User: A phenylalanine sits in a loop at the binding site of my target, a cyclophilin-like domain-containing protein from Actinomycetes. What does this site want from a 70-residue minibinder?

Target: MKISITIGGERFSATIQDSAAGRDLVAQLPLTIDMTDHGSVEKTGPLPSPLSLAGQPDGADPEVGDVGYYAPGNDFVLYYGDQSYFPGIVIIGRLDGDAAGRIAGLEGAVTATVDVYAP

Starting binder: SKENEGLTKEQLIKKFKKAIRMYTNDIQGTQKSMKTPMGKDPKYRKLVKAGLKIFSKKLAEAKKDLKEAQ

Backbone model:
Amino acid sequence: MKISITIGGERFSATIQDSAAGRDLVAQLPLTIDMTDHGSVEKTGPLPSPLSLAGQPDGADPEVGDVGYYAPGNDFVLYYGDQSYFPGIVIIGRLDGDAAGRIAGLEGAVTATVDVYAP
Amino acid sequence: SKENEGLTKEQLIKKFKKAIRMYTNDIQGTQKSMKTPMGKDPKYRKLVKAGLKIFSKKLAEAKKDLKEAQ
Repeated sequence: MKISITIGGERFSATIQDSAAGRDLVAQLPLTIDMTDHGSVEKTGPLPSPLSLAGQPDGADPEVGDVGYYAPGNDFVLYYGDQSYFPGIVIIGRLDGDAAGRIAGLEGAVTATVDVYAP
Repeated sequence: SKENEGLTKEQLIKKFKKAIRMYTNDIQGTQKSMKTPMGKDPKYRKLVKAGLKIFSKKLAEAKKDLKEAQ
């Protein structure tokens, strides 16, 4: 499943896993998410509804370019830096191409528009 | 450790300071999530408590590593 992420006129895309969590995310689109930086490694912002954790481990060790979900906070996460193992994180997809590096260059709080990808 | 091989003293100090910032922020975010409706659910509180234990240990280790590198 492919999604579009637009921040301040910059367009990015991501590939979402065909998992219960991934399908629940896509079912909530389109979304506008106010995102802030956390630990200089991620942009994070709240979802309106929870995602299913069916078939997911208790945590993950995110990689640069991962699309994550922090279940205890109900947060949508875009990783652009290294993180360690984090209980409650679910990996739901990956940023396409060079998106992580470009997102790392966006300073401060942003508003992201997230929708199903349309060519 | 093997990941520290070949790093200069200054590179090690920078690495450990970055780790301290990361784990400090992880602890703060985890504590904030405990106050949300989802964070009060017993299912999610178990994950939050597990995170606090791991990050607190990692923070203490990073502080010790920084002290030794200085």

Reply: That residue is the target's Phe86, and the binder meets the site with two helices and their connecting loop. Every structure and binding outcome here is computed, and none is measured. Each variant is compared with the parent, the best design so far.

User: Binder Met22 rests on target Gln83, and binder Ile54 on target Tyr85 and Pro87. Is the M22I, I54M variant predicted to be stronger or weaker than the parent?

Reply: Weaker. It has no reliable placement on the target, so contacts cannot explain the loss, and neither replacement can be singled out.

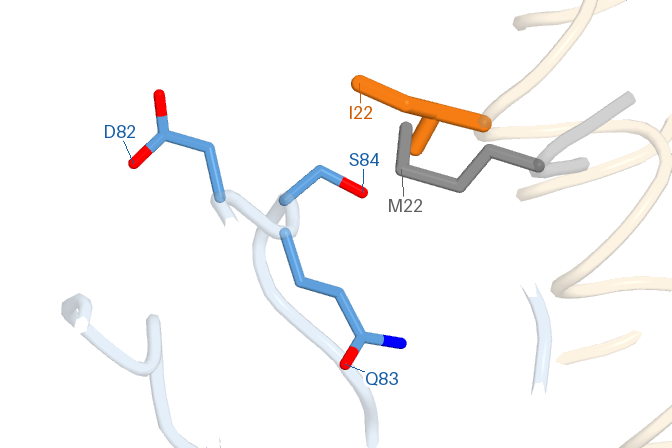
M22I near target Asp82, Gln83 and Ser84, with the old side chain gray, the new one orange and target residues blue. The close-ups each come from a single predicted structure, whose polar contacts are dashed; the text counts only contacts that most of the models share.

User: Binder Asn25 touches target Gly39, Asp26 hydrogen-bonds to target Gln83, and both Asp26 and Phe55 touch target Phe86. Would a variant with N25V, D26F and F55Q outcompete the parent?

Reply: No, it is predicted to lose badly, and its position is uncertain. Changing Phe86's neighbours on both helices may be disruptive, but the three effects cannot be separated.

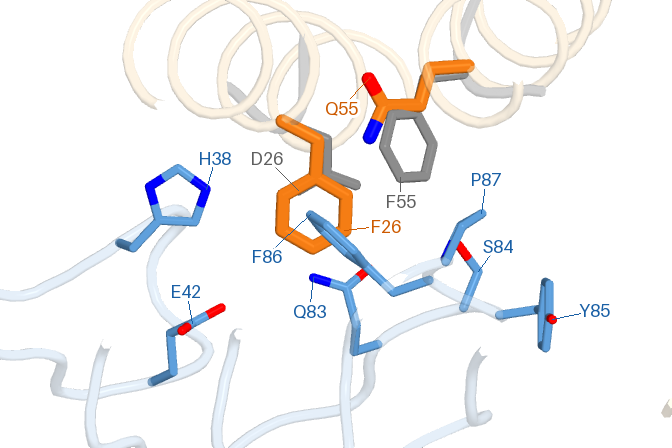
D26F and F55Q, laid onto the parent's pose, near target Gln83, Tyr85 and Phe86.

User: Leu47, in the binder's second helix, lies against target Asp58 and Gly88. Does L47I weaken binding?

Reply: Yes, in the prediction it does, and no dependable complex emerges. Isoleucine branches closer to the backbone than leucine, which may fit this helical position poorly.

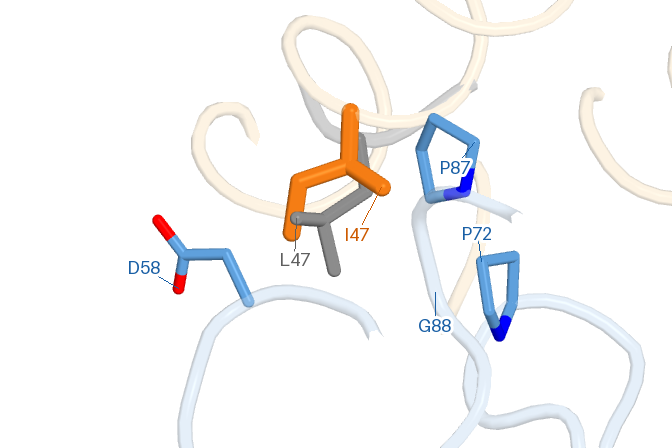
L47I beside target Asp58, Pro72, Pro87 and Gly88.

User: Take binder Asn25, on target Gly39, together with Leu47, on target Asp58 and Gly88. Is N25H with L47F favourable or unfavourable?

Reply: Unfavourable, as modelled. The rings may crowd the interface, but without a trustworthy placement that is a guess. The starting design remains the parent.

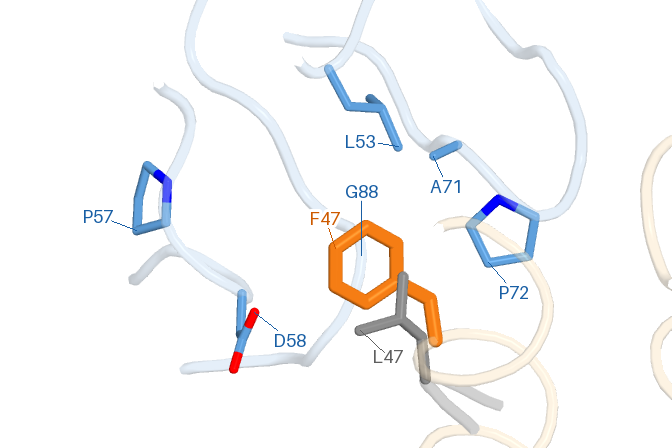
L47F among target Leu53, Asp58, Pro72 and Gly88.

User: Gly29, in the binder's first helix, only grazes target His38. In what direction, if any, would G29Y move binding?

Reply: Sharply upward, by prediction. Tyr29 nestles against target His38, Tyr70 and Phe86, and hydrogen-bonds to target Thr44 and Asp75. The ring probably fills space that glycine leaves empty while delivering its hydroxyl to polar partners on the target's strands. This variant becomes the parent.

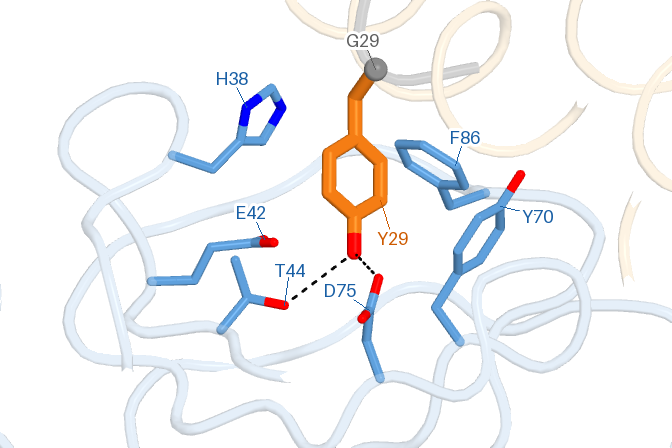
G29Y among target His38, Thr44, Tyr70, Asp75 and Phe86.

User: Next door, binder Thr30 brushes target Tyr70 and Phe86. Which better describes the T30I variant, stronger or weaker?

Reply: A stronger predicted binder. Ile30 settles on target Phe86, and exchanging a hydroxyl for more hydrocarbon likely suits that aromatic surface. T30I is carried forward.

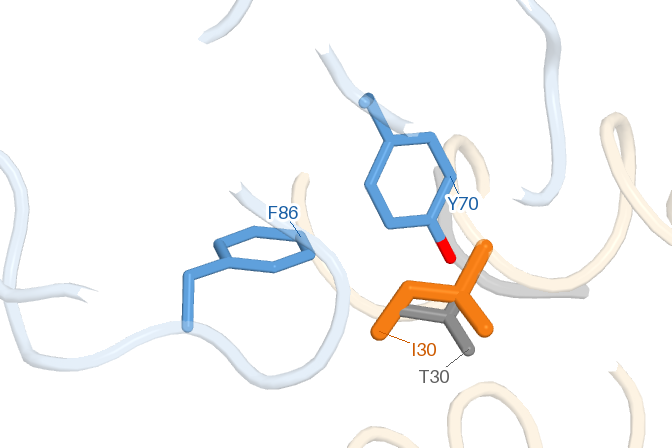
T30I beside target Tyr70 and Phe86.

User: Binder Asp26 contacts target Gln83 and Phe86, while Met38, in the binder's loop, touches target Pro50 and Asn74. Would D26F with M38I outcompete the parent?

Reply: Plausibly not; the predictions look evenly matched. Phe26 covers target Gly39, Val41, Gln83 and Phe86, and Ile38 keeps target Asn74. Binder Asn25 gains a hydrogen bond to the target backbone, but those to target Gln83 and Thr44 disappear. Gains and losses may cancel, and the parent stays.

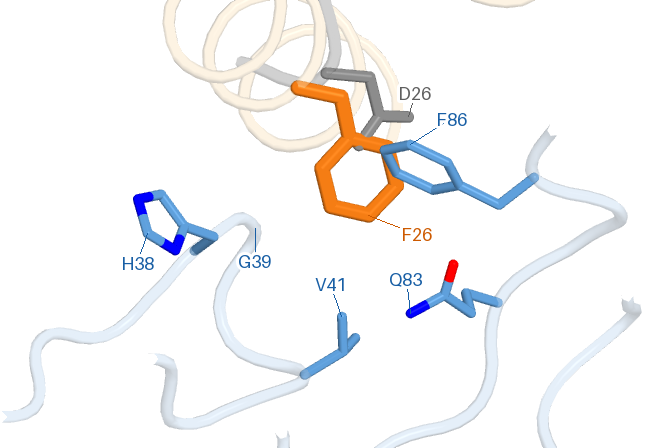
D26F near target Gly39, Val41, Gln83 and Phe86.

User: Binder Tyr29 sits against target His38 and Tyr70 and hydrogen-bonds to Thr44 and Asp75. Does Y29I weaken binding?

Reply: Yes, the computed loss is large. Ile29 touches target Pro72 instead, the binder shifts, and its Asp26 and Ile30 leave target Phe86. A hydrophobic side chain alone seems insufficient, since isoleucine lacks both tyrosine's reach and its polar tip.

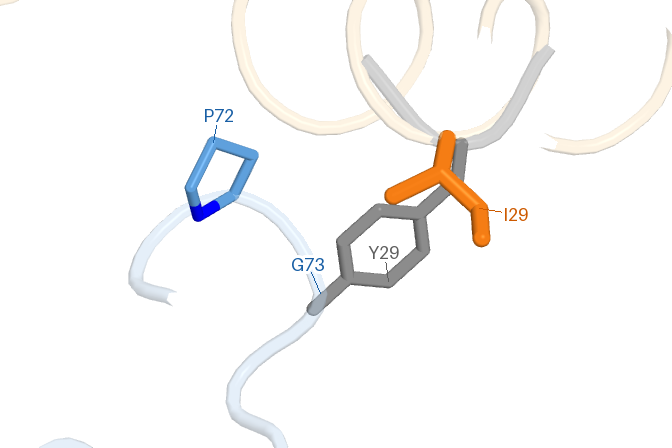
Y29I near target Pro72 and Gly73, with the parent laid onto the new pose.

User: The binder's own Gly39, in its loop, shares a backbone-to-backbone hydrogen bond with target Pro72. Is G39P favourable or unfavourable?

Reply: Neither; it is predicted to be neutral. Proline has no amide hydrogen to donate and makes no lasting target contact here, and binder Thr36 also loses its bond to target Pro72. The contacts do not explain why this costs so little. The parent keeps glycine.

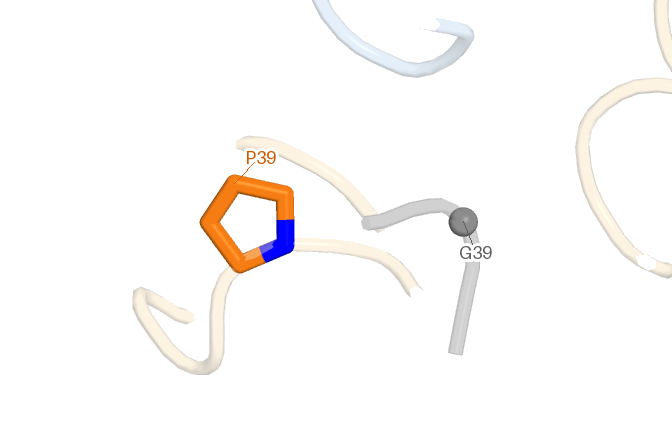
G39P, with the parent laid onto the new pose and no target residue near enough to draw.

User: Back to binder Leu47, against target Asp58 and Gly88. Which way, if any, would L47S move binding?

Reply: Predicted binding stays put, and so does the parent. Ser47 only skims target Pro72, Pro87 and Gly88. Given the isoleucine and phenylalanine variants, this position may tolerate lost contact better than an awkward shape, although those had an earlier parent.

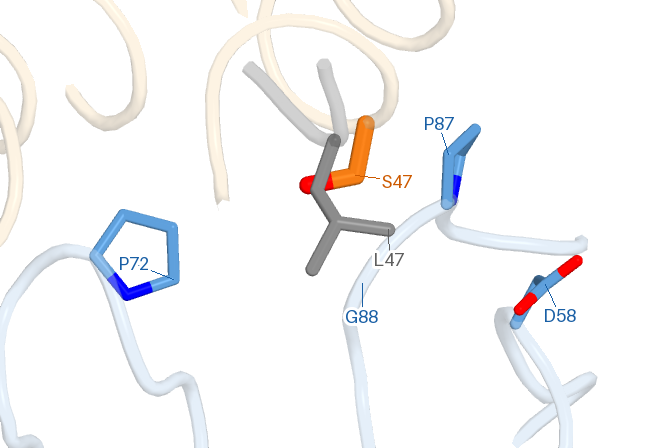
L47S near target Asp58, Pro72, Pro87 and Gly88.

User: Ser33, in the binder's first helix, lies against target Tyr70 and Pro72. Is the S33W variant a stronger binder or a weaker one?

Reply: Far weaker, as predicted, with no credible bound arrangement. Tryptophan's rigid double ring is probably too bulky for the space that serine occupies.

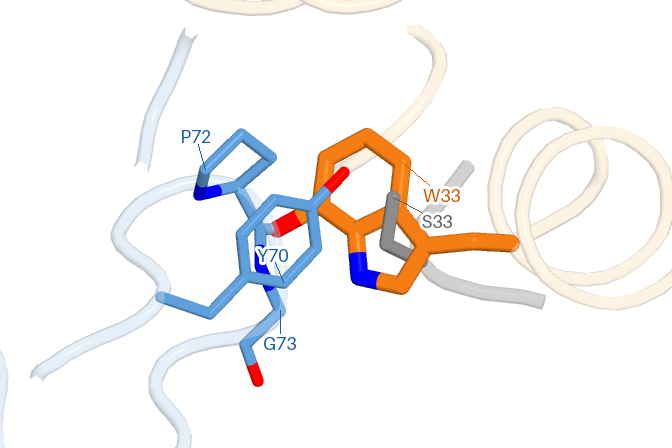
S33W beside target Tyr70, Pro72 and Gly73.

User: In the binder's second helix, Tyr44 touches target Leu53, Ala71 and Pro72, and Val48 touches that same proline. Would Y44N with V48A outcompete the parent?

Reply: Yes, the prediction suggests it would. Asn44 hydrogen-bonds to the backbone of target Ala71 and touches Ala71 and Pro72, while Ala48 still meets target Pro72. Binder Tyr29 loses its bond to target Thr44, which therefore seems dispensable. The new bond or the reduced bulk may help the helix seat, but neither replacement is tested alone. Both enter the parent.

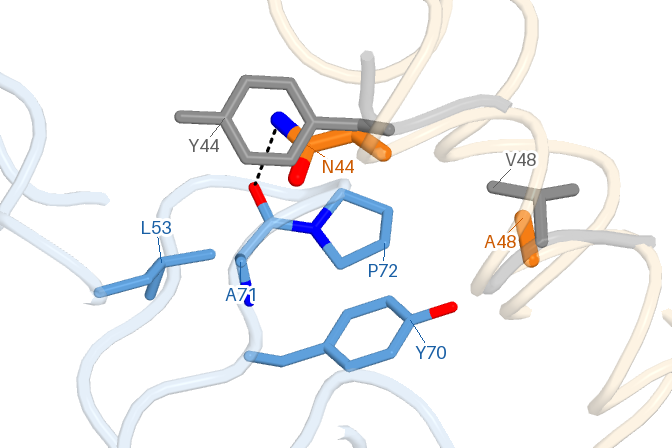
Y44N and V48A near target Leu53, Tyr70, Ala71 and Pro72.

User: Binder Asp26 hydrogen-bonds to target Gln83 and, like binder Ile30, touches target Phe86. Does D26L with I30L weaken binding?

Reply: Yes, it is expected to. Leu26 meets target His38 and Gly39 instead of Gln83 and Phe86, while Leu30 touches target Tyr70 and Phe86. The second helix also loses contacts with target Pro72 and Tyr85. Giving up position 26's partners may matter, though either replacement could be responsible.

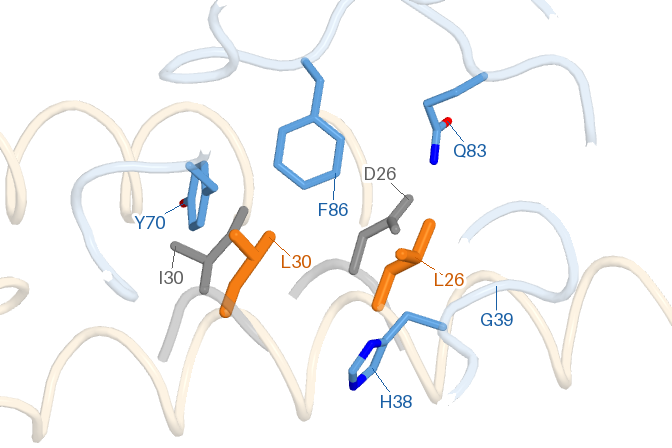
D26L and I30L among target His38, Gly39, Tyr70, Gln83 and Phe86.

User: In the current parent, binder Ser33 touches target Pro72. Is S33Q favourable or unfavourable?

Reply: Neither; it looks neutral in the prediction and is not kept. Gln33 rests on target Tyr70 and Gly73. A slender, flexible side chain can presumably find room where tryptophan cannot.

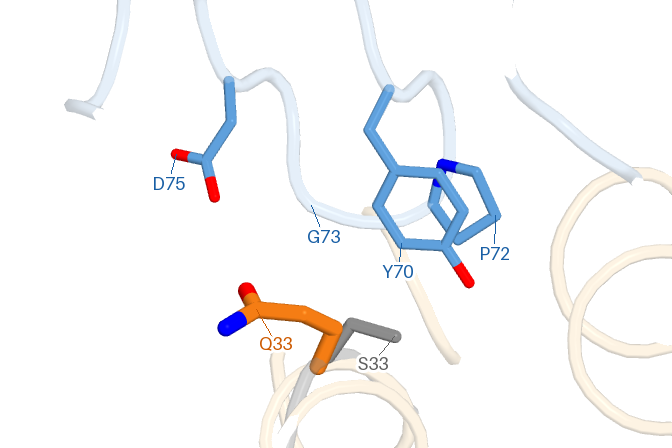
S33Q near target Tyr70, Pro72, Gly73 and Asp75.

User: Binder Tyr29 now touches target His38, Thr44 and Tyr70 and hydrogen-bonds to Asp75. In what direction, if any, would Y29R move binding?

Reply: Downward, as computed. Arg29 forms a salt bridge with target Asp75 and a hydrogen bond to the backbone of target Gly73, but the binder shifts and its Asp26 and Ile30 come off target Phe86. Charge pairing apparently cannot make up for the ring's fit, so tyrosine stays.

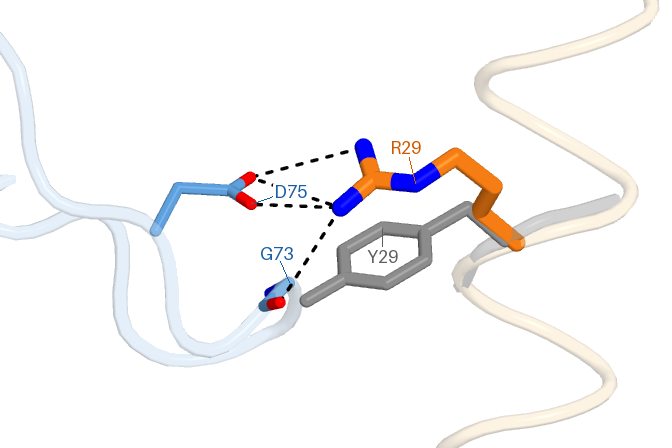
Y29R near target Gly73 and Asp75, with the parent laid onto the new pose.

User: Binder Asp26 contacts target Gln83 and Phe86, Met38 touches target Pro50 and Asn74, and Asn44 engages target Ala71 and Pro72. Is a variant with D26F, M38S and N44M stronger or weaker?

Reply: Stronger, by prediction, and all three are kept. Phe26 spreads over target Gly39, Val41, Gln83 and Phe86. Met44 gives up the backbone bond but reaches target Leu53 as well as Ala71 and Pro72, and Ser38 hardly meets the target. Binder Asn25 gains a hydrogen bond to the backbone of target Gly39. Broader nonpolar contact may explain the gain, but D26F also appears in a neutral variant and a much weaker one, so the credit belongs to the combination.

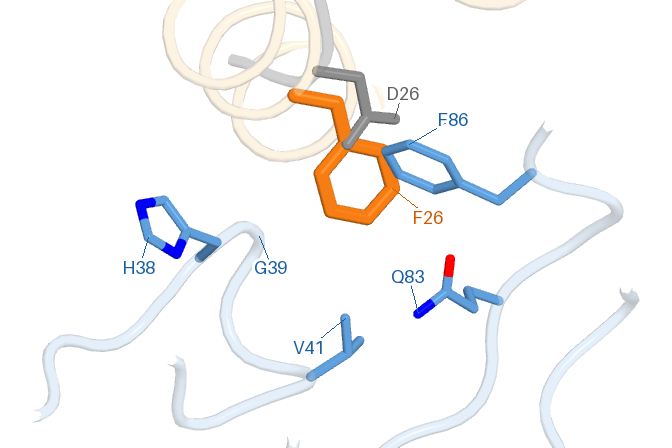
D26F among target His38, Gly39, Val41, Gln83 and Phe86.

User: Which design comes out best overall?

Reply: That last variant, which is predicted to bind far better than the start. It carries D26F, G29Y, T30I, M38S, Y44M and V48A.

Final binder: SKENEGLTKEQLIKKFKKAIRMYTNFIQYIQKSMKTPSGKDPKMRKLAKAGLKIFSKKLAEAKKDLKEAQ

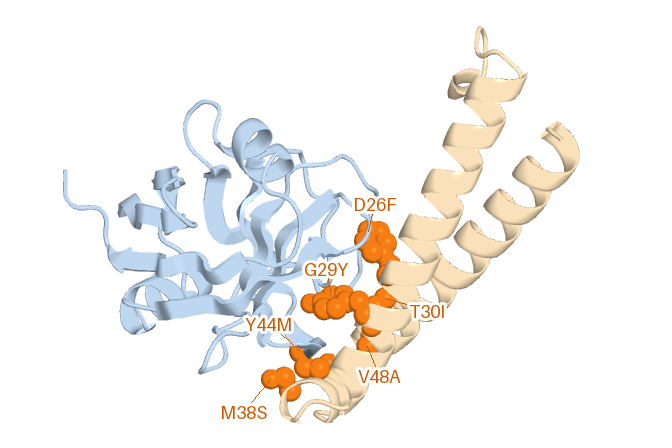
The final complex, with the target pale blue, the binder pale orange and side chains that differ from the start as orange spheres.

User: So what does this target want from a binder?

Reply: The predictions most clearly favour tyrosine at binder position 29, with its ring against target His38 and Tyr70 and its hydroxyl at Asp75. They also favour nonpolar cover for target Phe86, from binder Ile30 and, in the best combination, Phe26 and Phe55. On the second helix, the favoured design places Met44 and a small Ala48 against target Pro72, and retains Ile54 against target Tyr85 and Pro87.

The binder's loop seems more forgiving, as do serine at 47 and glutamine at 33. The predictions argue against glycine, isoleucine or arginine at 29, tryptophan at 33 and, at least in the starting design, isoleucine at 47.